# Fitting a minibinder to a TnsA endonuclease domain

The edge of a beta sheet poses an awkward chemical problem. Its backbone offers hydrogen bonds to almost any strand, so a specific partner must also suit the side chains around it, which here mix greasy surfaces with charges of both signs. The target is a TnsA endonuclease N-terminal domain-containing protein from Microbacterium sp. SCN 69-37, and the binder is a 67-residue miniprotein. All structures and outcomes below are model predictions, untested by experiment.

Target sequence: MARAVSIRAEVEWVIGGKHDRRDVLDAADVPFESVDVVRTPSSWKYKRNYEGYYWAATTGSHVWFESLYERAALMRLDRDRRVVGLAAQPMWIHWSGGLGKHAPDFFVRYRGGGAAIVDVKPVR

Starting binder: QRAREFEFPLGPPRERRRRDGRRRVLYDENDLAAVVFEDGDVELVSFPSRSLAQMVAAQAAYLEALQ

Predicted starting complex, target first:
């Protein structure tokens, strides 16, 4: 428990256009499988990517992606029978100690209540 | 500082790697876990947990280890 809790972090998310940010320990009840994308269109300036919406059978809705690798990952997550929730760029994670901030590519909710954050990268 | 297999919410991960080694489960010294799955040109790194704080800690540990 001590090492997992010793990394101080806050999470920032958007639901229905409403922004919120809390210590990660105070955000356990947030439905991150149902949040809005936190990254805005102006953040494209960092890299040239293919972006678009993937229609996910899992959610019955479109899910944002910013690269063909992310689209391929969405296809695999959407086929996973254990996955019952799926959201793109579900939060900004703000780590203490100058580690900066990151948005995970996806949040998945599993049947039974477990969850994961997922990062996607190309295989080299 | 013992490596151990991380249990998924719906059961343990598959113990056997695919013939081409596309699925790996990695533990750090604090029992945080990352599940790395390679499929085609895509690598998915998931940080499964019932605790949001543990997911975030596992991701941070994984990213630091890539240094």
């Amino acid at each position: 428990m001590a090492r997992a809790v010793s990394i101080r972090a806050e999470v920032e998310w958007v639901i229905g256009g409403k922004h919120d940010r809390r210590d990660v320990l105070d955000a356990a009840d947030v439905p991150f499988e149902s949040v809005d994308v936190v990254r805005t269109p102006s953040s494209w300036k960092y890299k040239r990517n293919y972006e678009g919406y993937y229609w996910a059978a899992t959610t019955g809705s479109h899910v944002w992606f910013e690269s063909l690798y992310e689209r391929a990952a969405l296809m695999r997550l959407d086929r996973d029978r254990r996955v019952v929730g799926l959201a793109a760029q579900p939060m900004w994670i703000h780590w203490s100690g100058g580690l900066g901030k990151h948005a995970p590519d996806f949040f998945v909710r599993y049947r039974g209540g477990g969850a994961a954050i997922v990062d996607v990268k190309p295989v080299r | 500082q013992r490596a151990r297999e991380f249990e998924f919410p719906l059961g343990p991960p598959r113990e056997r790697r695919r013939r081409d080694g596309r699925r790996r489960v990695l533990y750090d010294e604090n029992d945080l876990a990352a599940v790395v799955f390679e499929d085609g040109d895509v690598e998915l790194v998931s940080f499964p947990s019932r605790s949001l704080a543990q997911m975030v800690a596992a991701q941070a540990a994984y990213l630091e280890a890539l240094q």

At the start, the binder's fifth strand pairs with the target strand running through I117, D119 and K121, while its helix lies against nonpolar target residues including V24, F107 and W95. Each design is made from the best design so far and compared with it.

## The pairing strand and its surroundings

The first change is L44G. Binder L44 sits in the pairing strand, resting on target A73, L77 and V118. The change leaves a much weaker predicted binder, with no reliable placement on the target. Glycine removes the side chain and loosens the backbone, probably a poor combination in a strand that must stay in register. L44 stays.

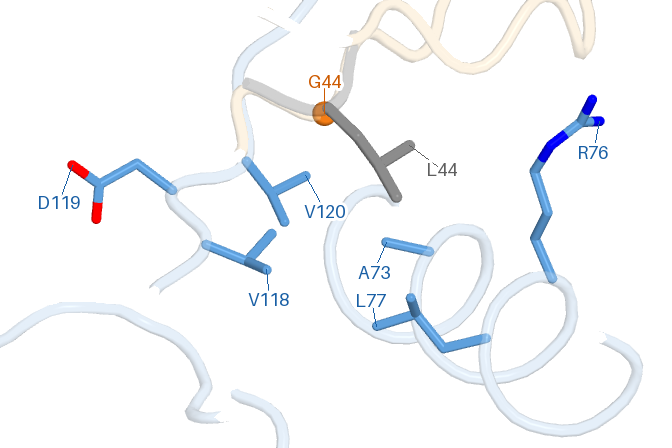
L44G near target A73, L77 and V118, with the old side chain gray, the new one orange and target residues blue. The close-ups each come from a single predicted structure, whose polar contacts are dashed; some don't hold up in repeat predictions, and the text doesn't count them.

The next design combines D41V, V42M and R50H. Binder D41 makes a backbone hydrogen bond with target V123, V42 leans on target Y69, and R50 hydrogen-bonds to the backbone of target G112. For this variant, predicted binding deteriorates sharply. No dependable complex emerges. Both ends of the pairing strand are altered, so any of the changes could be responsible, and all are dropped.

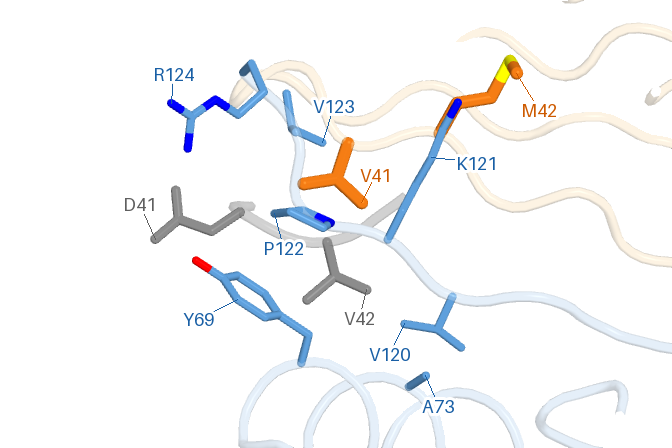
V42M and D41V laid onto the earlier pose, near target Y69, K121 and V123.

P9E, P48E and A53E come together. Binder P9, in the first strand, has no steady contact; P48, in the pairing strand, grazes target A115 and A116; and A53, in the helix, grazes target V24 and L25. With these changes, the binder is expected to hold the target more avidly. E48 forms a salt bridge with target R82, hydrogen-bonds to Y110 and lies against Y110 and A116. E53 settles on target V24 and L25, while E9 only brushes the target's N-terminus. Replacing prolines may also help the strands form, though no single change can be credited. All three are carried forward.

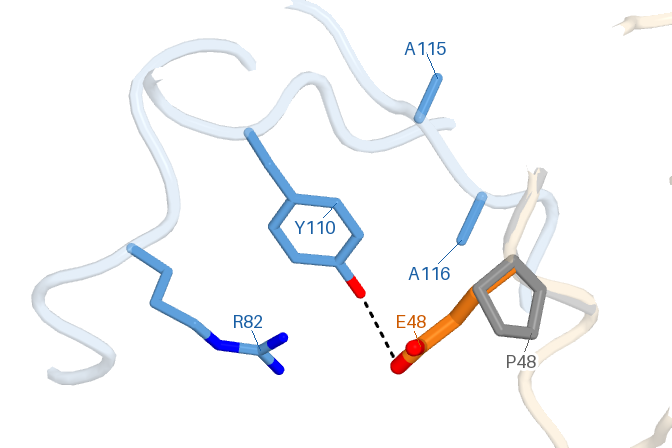
P48E beside target R82, Y110 and A116.

Next are R4Y, S46A and V56I. Binder R4, in an early loop, forms salt bridges with target D23 and D26; S46, in the pairing strand, skims target I117 and V118; and helical V56 contacts target I93 and W95. Predicted affinity after these changes is about the same. Y4 gives up the salt bridges but keeps a backbone bond to target D23 and covers V24 and L25. I56 also reaches target V24, and A46 remains peripheral. Added nonpolar contact may offset the lost charge pairing. None is kept.

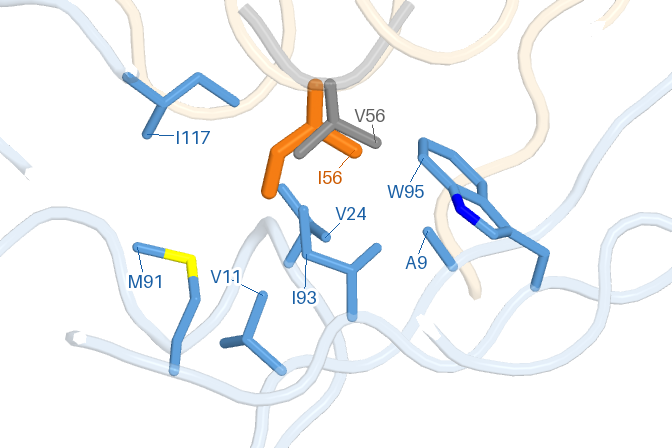
V56I among target V24, I93 and W95.

## The helix and its flanks

Q59E alters a helix residue that hydrogen-bonds to target H102 and D119 and lies against I117. This binder is computed to bind more weakly than the best design so far. E59 keeps the bond to H102 and touches target W95, but it cannot donate a hydrogen bond to D119 as the amide did, and it brings negative charge close to that aspartate. Binder E43 also loses its salt bridge with target K121. The charge mismatch plausibly contributes, and Q59 stays.

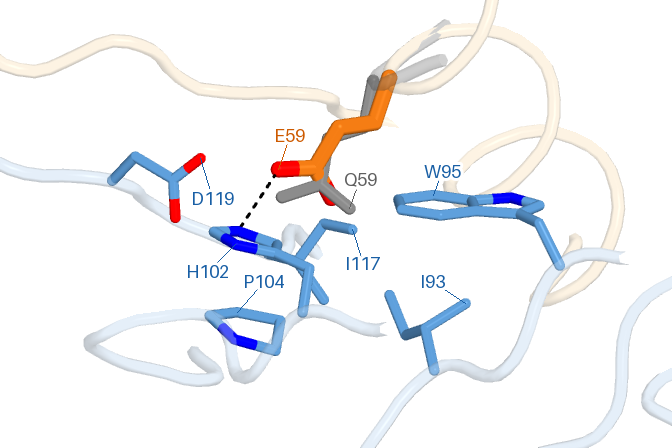
Q59E near target H102, I117 and D119.

F47Y is paired with A65L. Binder F47, in the pairing strand, meets target I117 through both backbone and ring, whereas A65, just past the helix, has no lasting contact. The pair leaves a stronger predicted binder. Y47 preserves the I117 contacts and adds a hydrogen bond to target D119, and L65 reaches target W95. A hydroxyl suits a carboxylate and leucine suits an indole ring, so either or both could explain the gain. Both are carried forward.

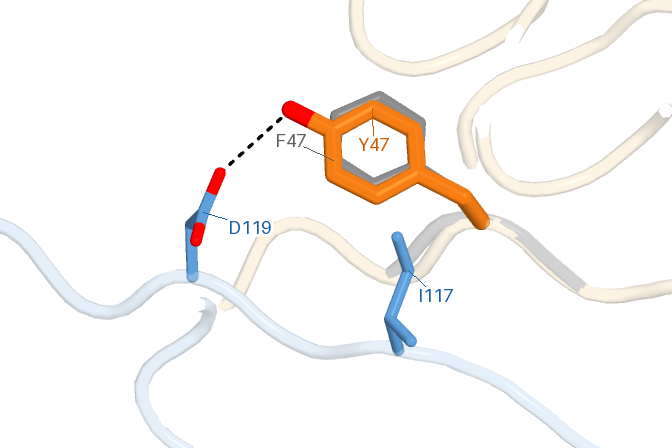
F47Y beside target I117 and D119.

E64R reverses the charge of a binder residue just past the helix that has no regular partner on the target. For this variant, predicted binding deteriorates. R64 merely brushes target L99, and some distant contacts shift, including the loss of binder E48's hydrogen bond to target Y110. The local contacts offer no clear explanation. E64 stays.

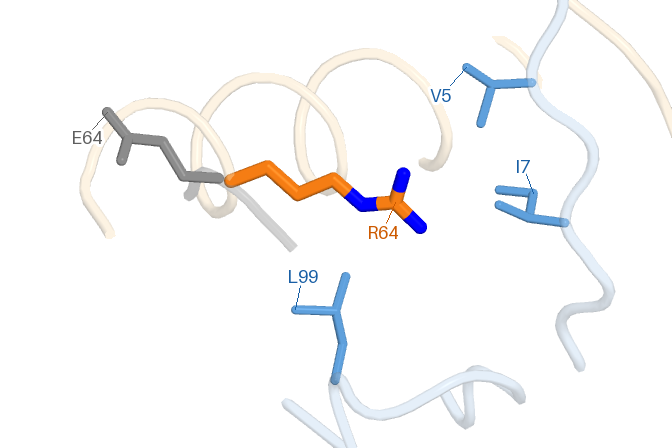
E64R near target V5, I7 and L99.

M55P changes a helix residue nestled against target F107, A115, A116 and I117. With it, the binder is expected to bind far less avidly. P55 makes only glancing contact with target A28 and A115. Proline lacks methionine's reach and interrupts helical hydrogen bonding, so both the packing and the helix probably suffer. M55 stays.

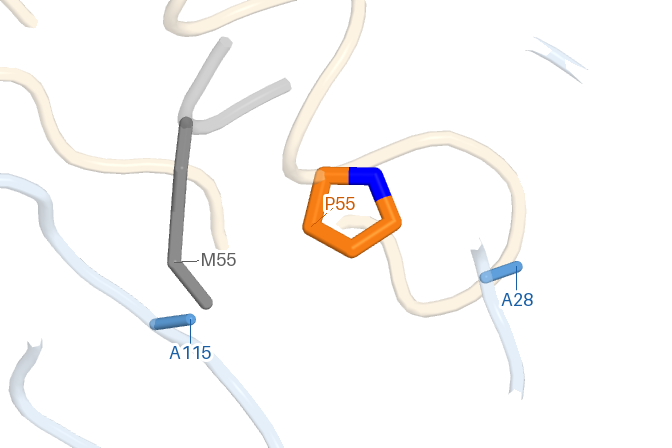
M55P near target A28 and A115, with the old binder laid onto the new pose.

Q59E returns, now in the binder carrying Y47 and L65, where Q59 contacts target W95 and I117 and hydrogen-bonds to H102 and D119. Predicted affinity this time is essentially unchanged. E59 again holds H102 and sits close to the like charge of D119, but binder E43 is not seen to lose its salt bridge. The cost of this mismatch seems to depend on its surroundings. The change is not kept.

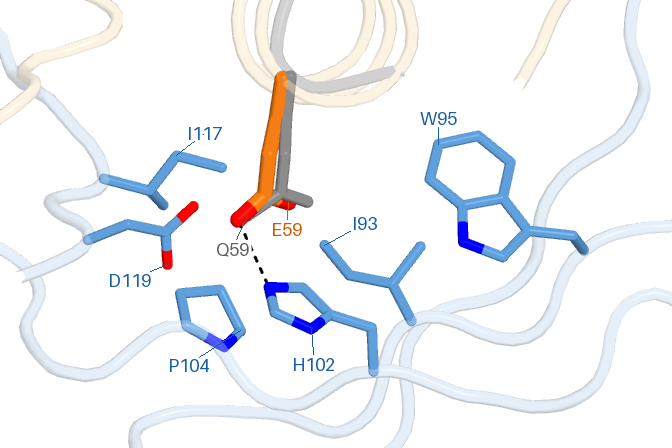
Q59E among target W95, H102 and D119.

Another design joins F8A with M55P. Binder F8, in the first strand, pairs with the backbone of target V5 and covers V5 and I7, while M55 occupies the patch around target F107. This binder is computed to bind much more weakly than the best design so far, and it finds no convincing position. M55P was already very costly alone, so little can be learned about F8A. Both are dropped.

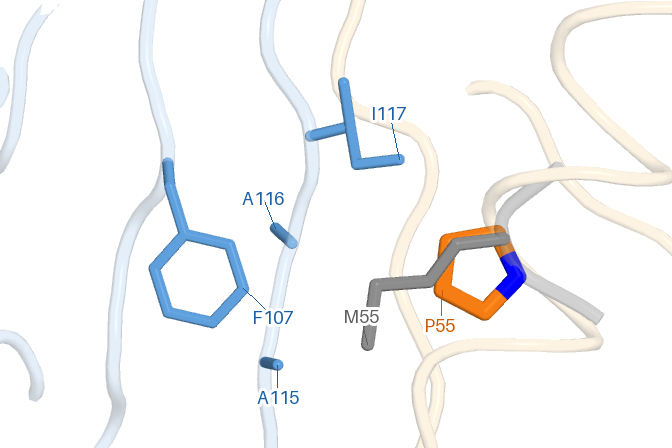
M55P beside target F107, A115, A116 and I117.

V45I, R50A and L52A follow. Binder V45 pairs with the backbone of target D119, R50 bonds to the backbone of target G112 and touches G113, and helical L52 sits among target V11, V24, A27, F32 and M91. These changes leave a far weaker predicted binder. I45 keeps its pairing and adds contact with target K121, but A50 loses hold and A52 only grazes target V24. The shortened side chains are the likely suspects, although their shares cannot be separated. None is kept.

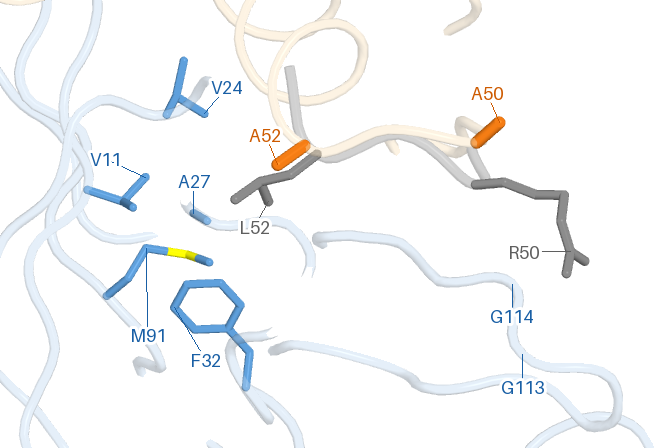
L52A and R50A near target V11, V24, F32 and G113.

## Along the strands and their turns

D41E comes with S46F. Binder D41 bonds to target V123 through its backbone, and S46 lightly touches target A116, I117 and V118. For this variant, predicted binding persists roughly unchanged. E41 retains the backbone bond, and F46 lies against target L77, A116 and V118, but binder E48 loses its salt bridge with target R82. The gain and loss may cancel. Neither change is kept.

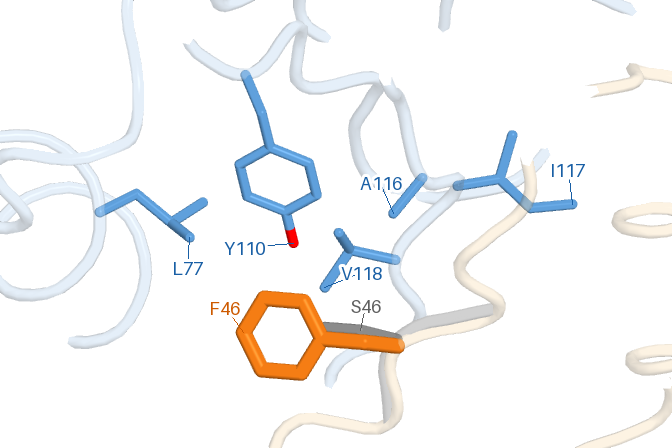
S46F near target L77, A116 and V118.

L44E puts a charge on the pairing strand where leucine rests on target A73, L77 and V118. With it, the binder is expected to bind more avidly. E44 still touches A73 and now forms a salt bridge with target R76, although binder Y47 loses its hydrogen bond to target D119. Unlike glycine, glutamate keeps a carbon stem for packing, and its tip can pair with the arginine bordering this nonpolar patch. That probably explains their different fates. E44 is carried forward.

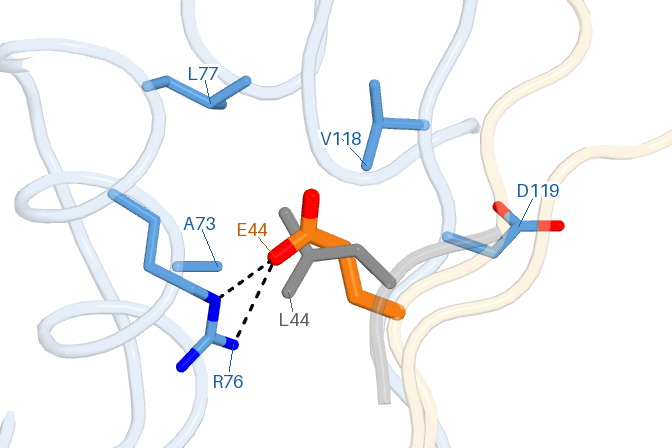
L44E beside target A73, R76 and L77.

F8L and L63M are tried together. The ring of binder F8 covers target V5 and I7, and helical L63 touches target K121. Predicted affinity after these changes is greatly reduced. L8 keeps the backbone pairing with V5 but loses the side-chain packing, and M63 has no consistent contact. Leucine may be too small to replace the ring, but the loss at position 63 could matter too. Both are dropped.

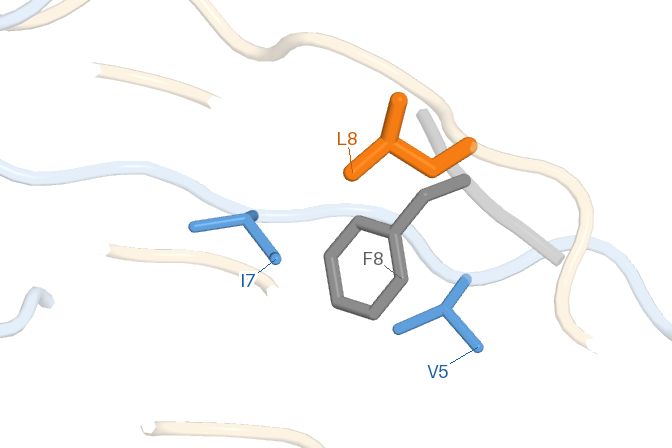
F8L beside target V5 and I7.

The next design carries V42A, S46L and M55A. Binder V42 now contacts target Y69, V120 and K121, S46 skims the target strand, and M55 rests by target F107 and I117. This binder is computed to bind far more weakly than the best design so far, with no trustworthy complex. Trimming well-packed side chains on both strand and helix is a plausible cause, though the design isolates neither. None is kept.

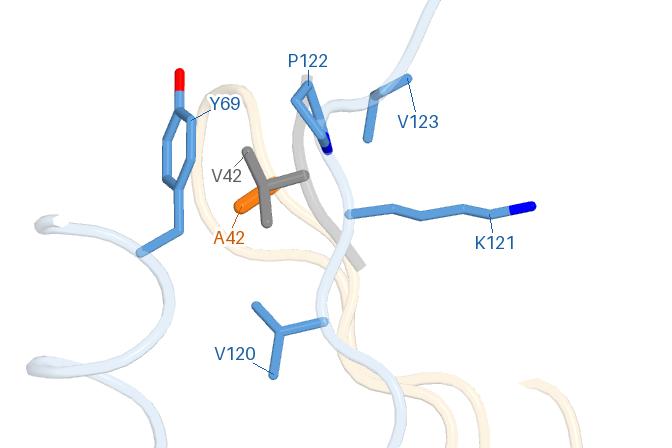
V42A near target Y69, V120 and K121.

L52P changes a residue near the start of the binder's helix that contacts target V11, V24, A27 and F32. It leaves an about equally good predicted binder. P52 makes a shallower contact, with target A27 and A28. Proline is often tolerated in a helix's first turn, which may explain the contrast with M55P. The result also cautions against blaming the earlier three-change loss on L52A alone. L52 stays.

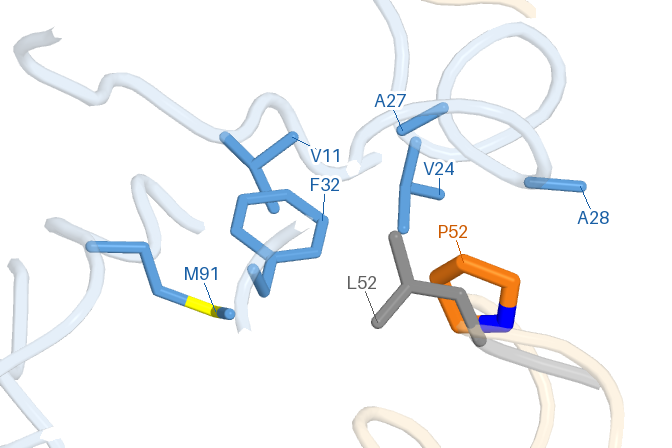
L52P near target V24, A27, A28 and F32.

E9K is combined with R50F. Binder E9 brushes target A2 and R3, and R50 hydrogen-bonds to the backbone of target G112. For this variant, predicted binding deteriorates severely, and no reliable arrangement is found. Phenylalanine cannot supply arginine's hydrogen bond, and lysine could be repelled by target R3, so either may be at fault. Both are dropped.

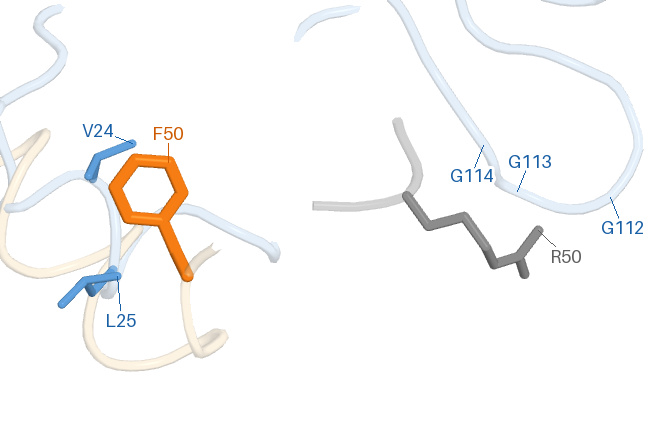
R50F laid onto the earlier pose, near target G112, G113 and G114.

V42A is then made alone, shortening the binder side chain that contacts target Y69, V120 and K121. With it, the binder is expected to bind far less avidly, again without a dependable placement. This one change is therefore enough for a large predicted loss. Valine's branched side chain probably both fills the site and favors the strand shape. V42 stays.

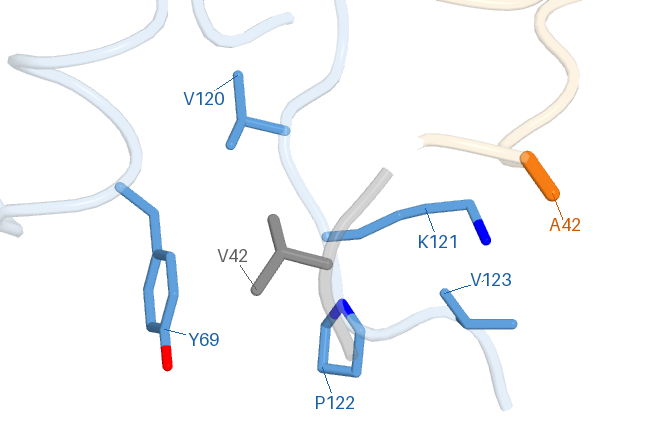
V42A laid onto the earlier pose, near target Y69, V120 and K121.

## What this target asks of a binder

The best design overall carries P9E, L44E, F47Y, P48E, A53E and A65L. It has a confidently modelled interface and is predicted to bind far better than the starting binder.

Final binder: QRAREFEFELGPPRERRRRDGRRRVLYDENDLAAVVFEDGDVEEVSYESRSLEQMVAAQAAYLELLQ

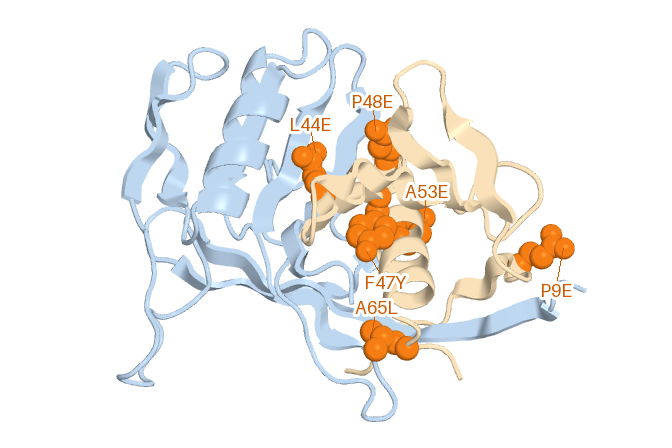
The final complex, with the target pale blue, the binder pale orange and side chains that differ from the start as orange spheres.

The predictions favor a binder strand that pairs with the target from A115 to K121, with a compact, branched V42 against target Y69 and V120. Acidic side chains suit the neighboring target arginines: E44 for R76 and, with less direct evidence, E48 for R82. An aromatic residue at binder position 47 covers target I117.

In the helix, they favor a long nonpolar M55 by target F107 and a neutral Q59 by target D119, with V56 and L65 against target W95. Binder F8 over target V5 and I7, and R50 at target G112, also look worth keeping, although they were only altered alongside other residues. Binder positions 46, 52 and 56 appear to allow some variation.

The predictions argue against glycine at binder position 44, alanine at 42, proline at 55 and arginine at 64, and they show no benefit from an acid at 59. Extra nonpolar contact does not always help, while a charge at the rim of a greasy patch can, when the target offers it a partner.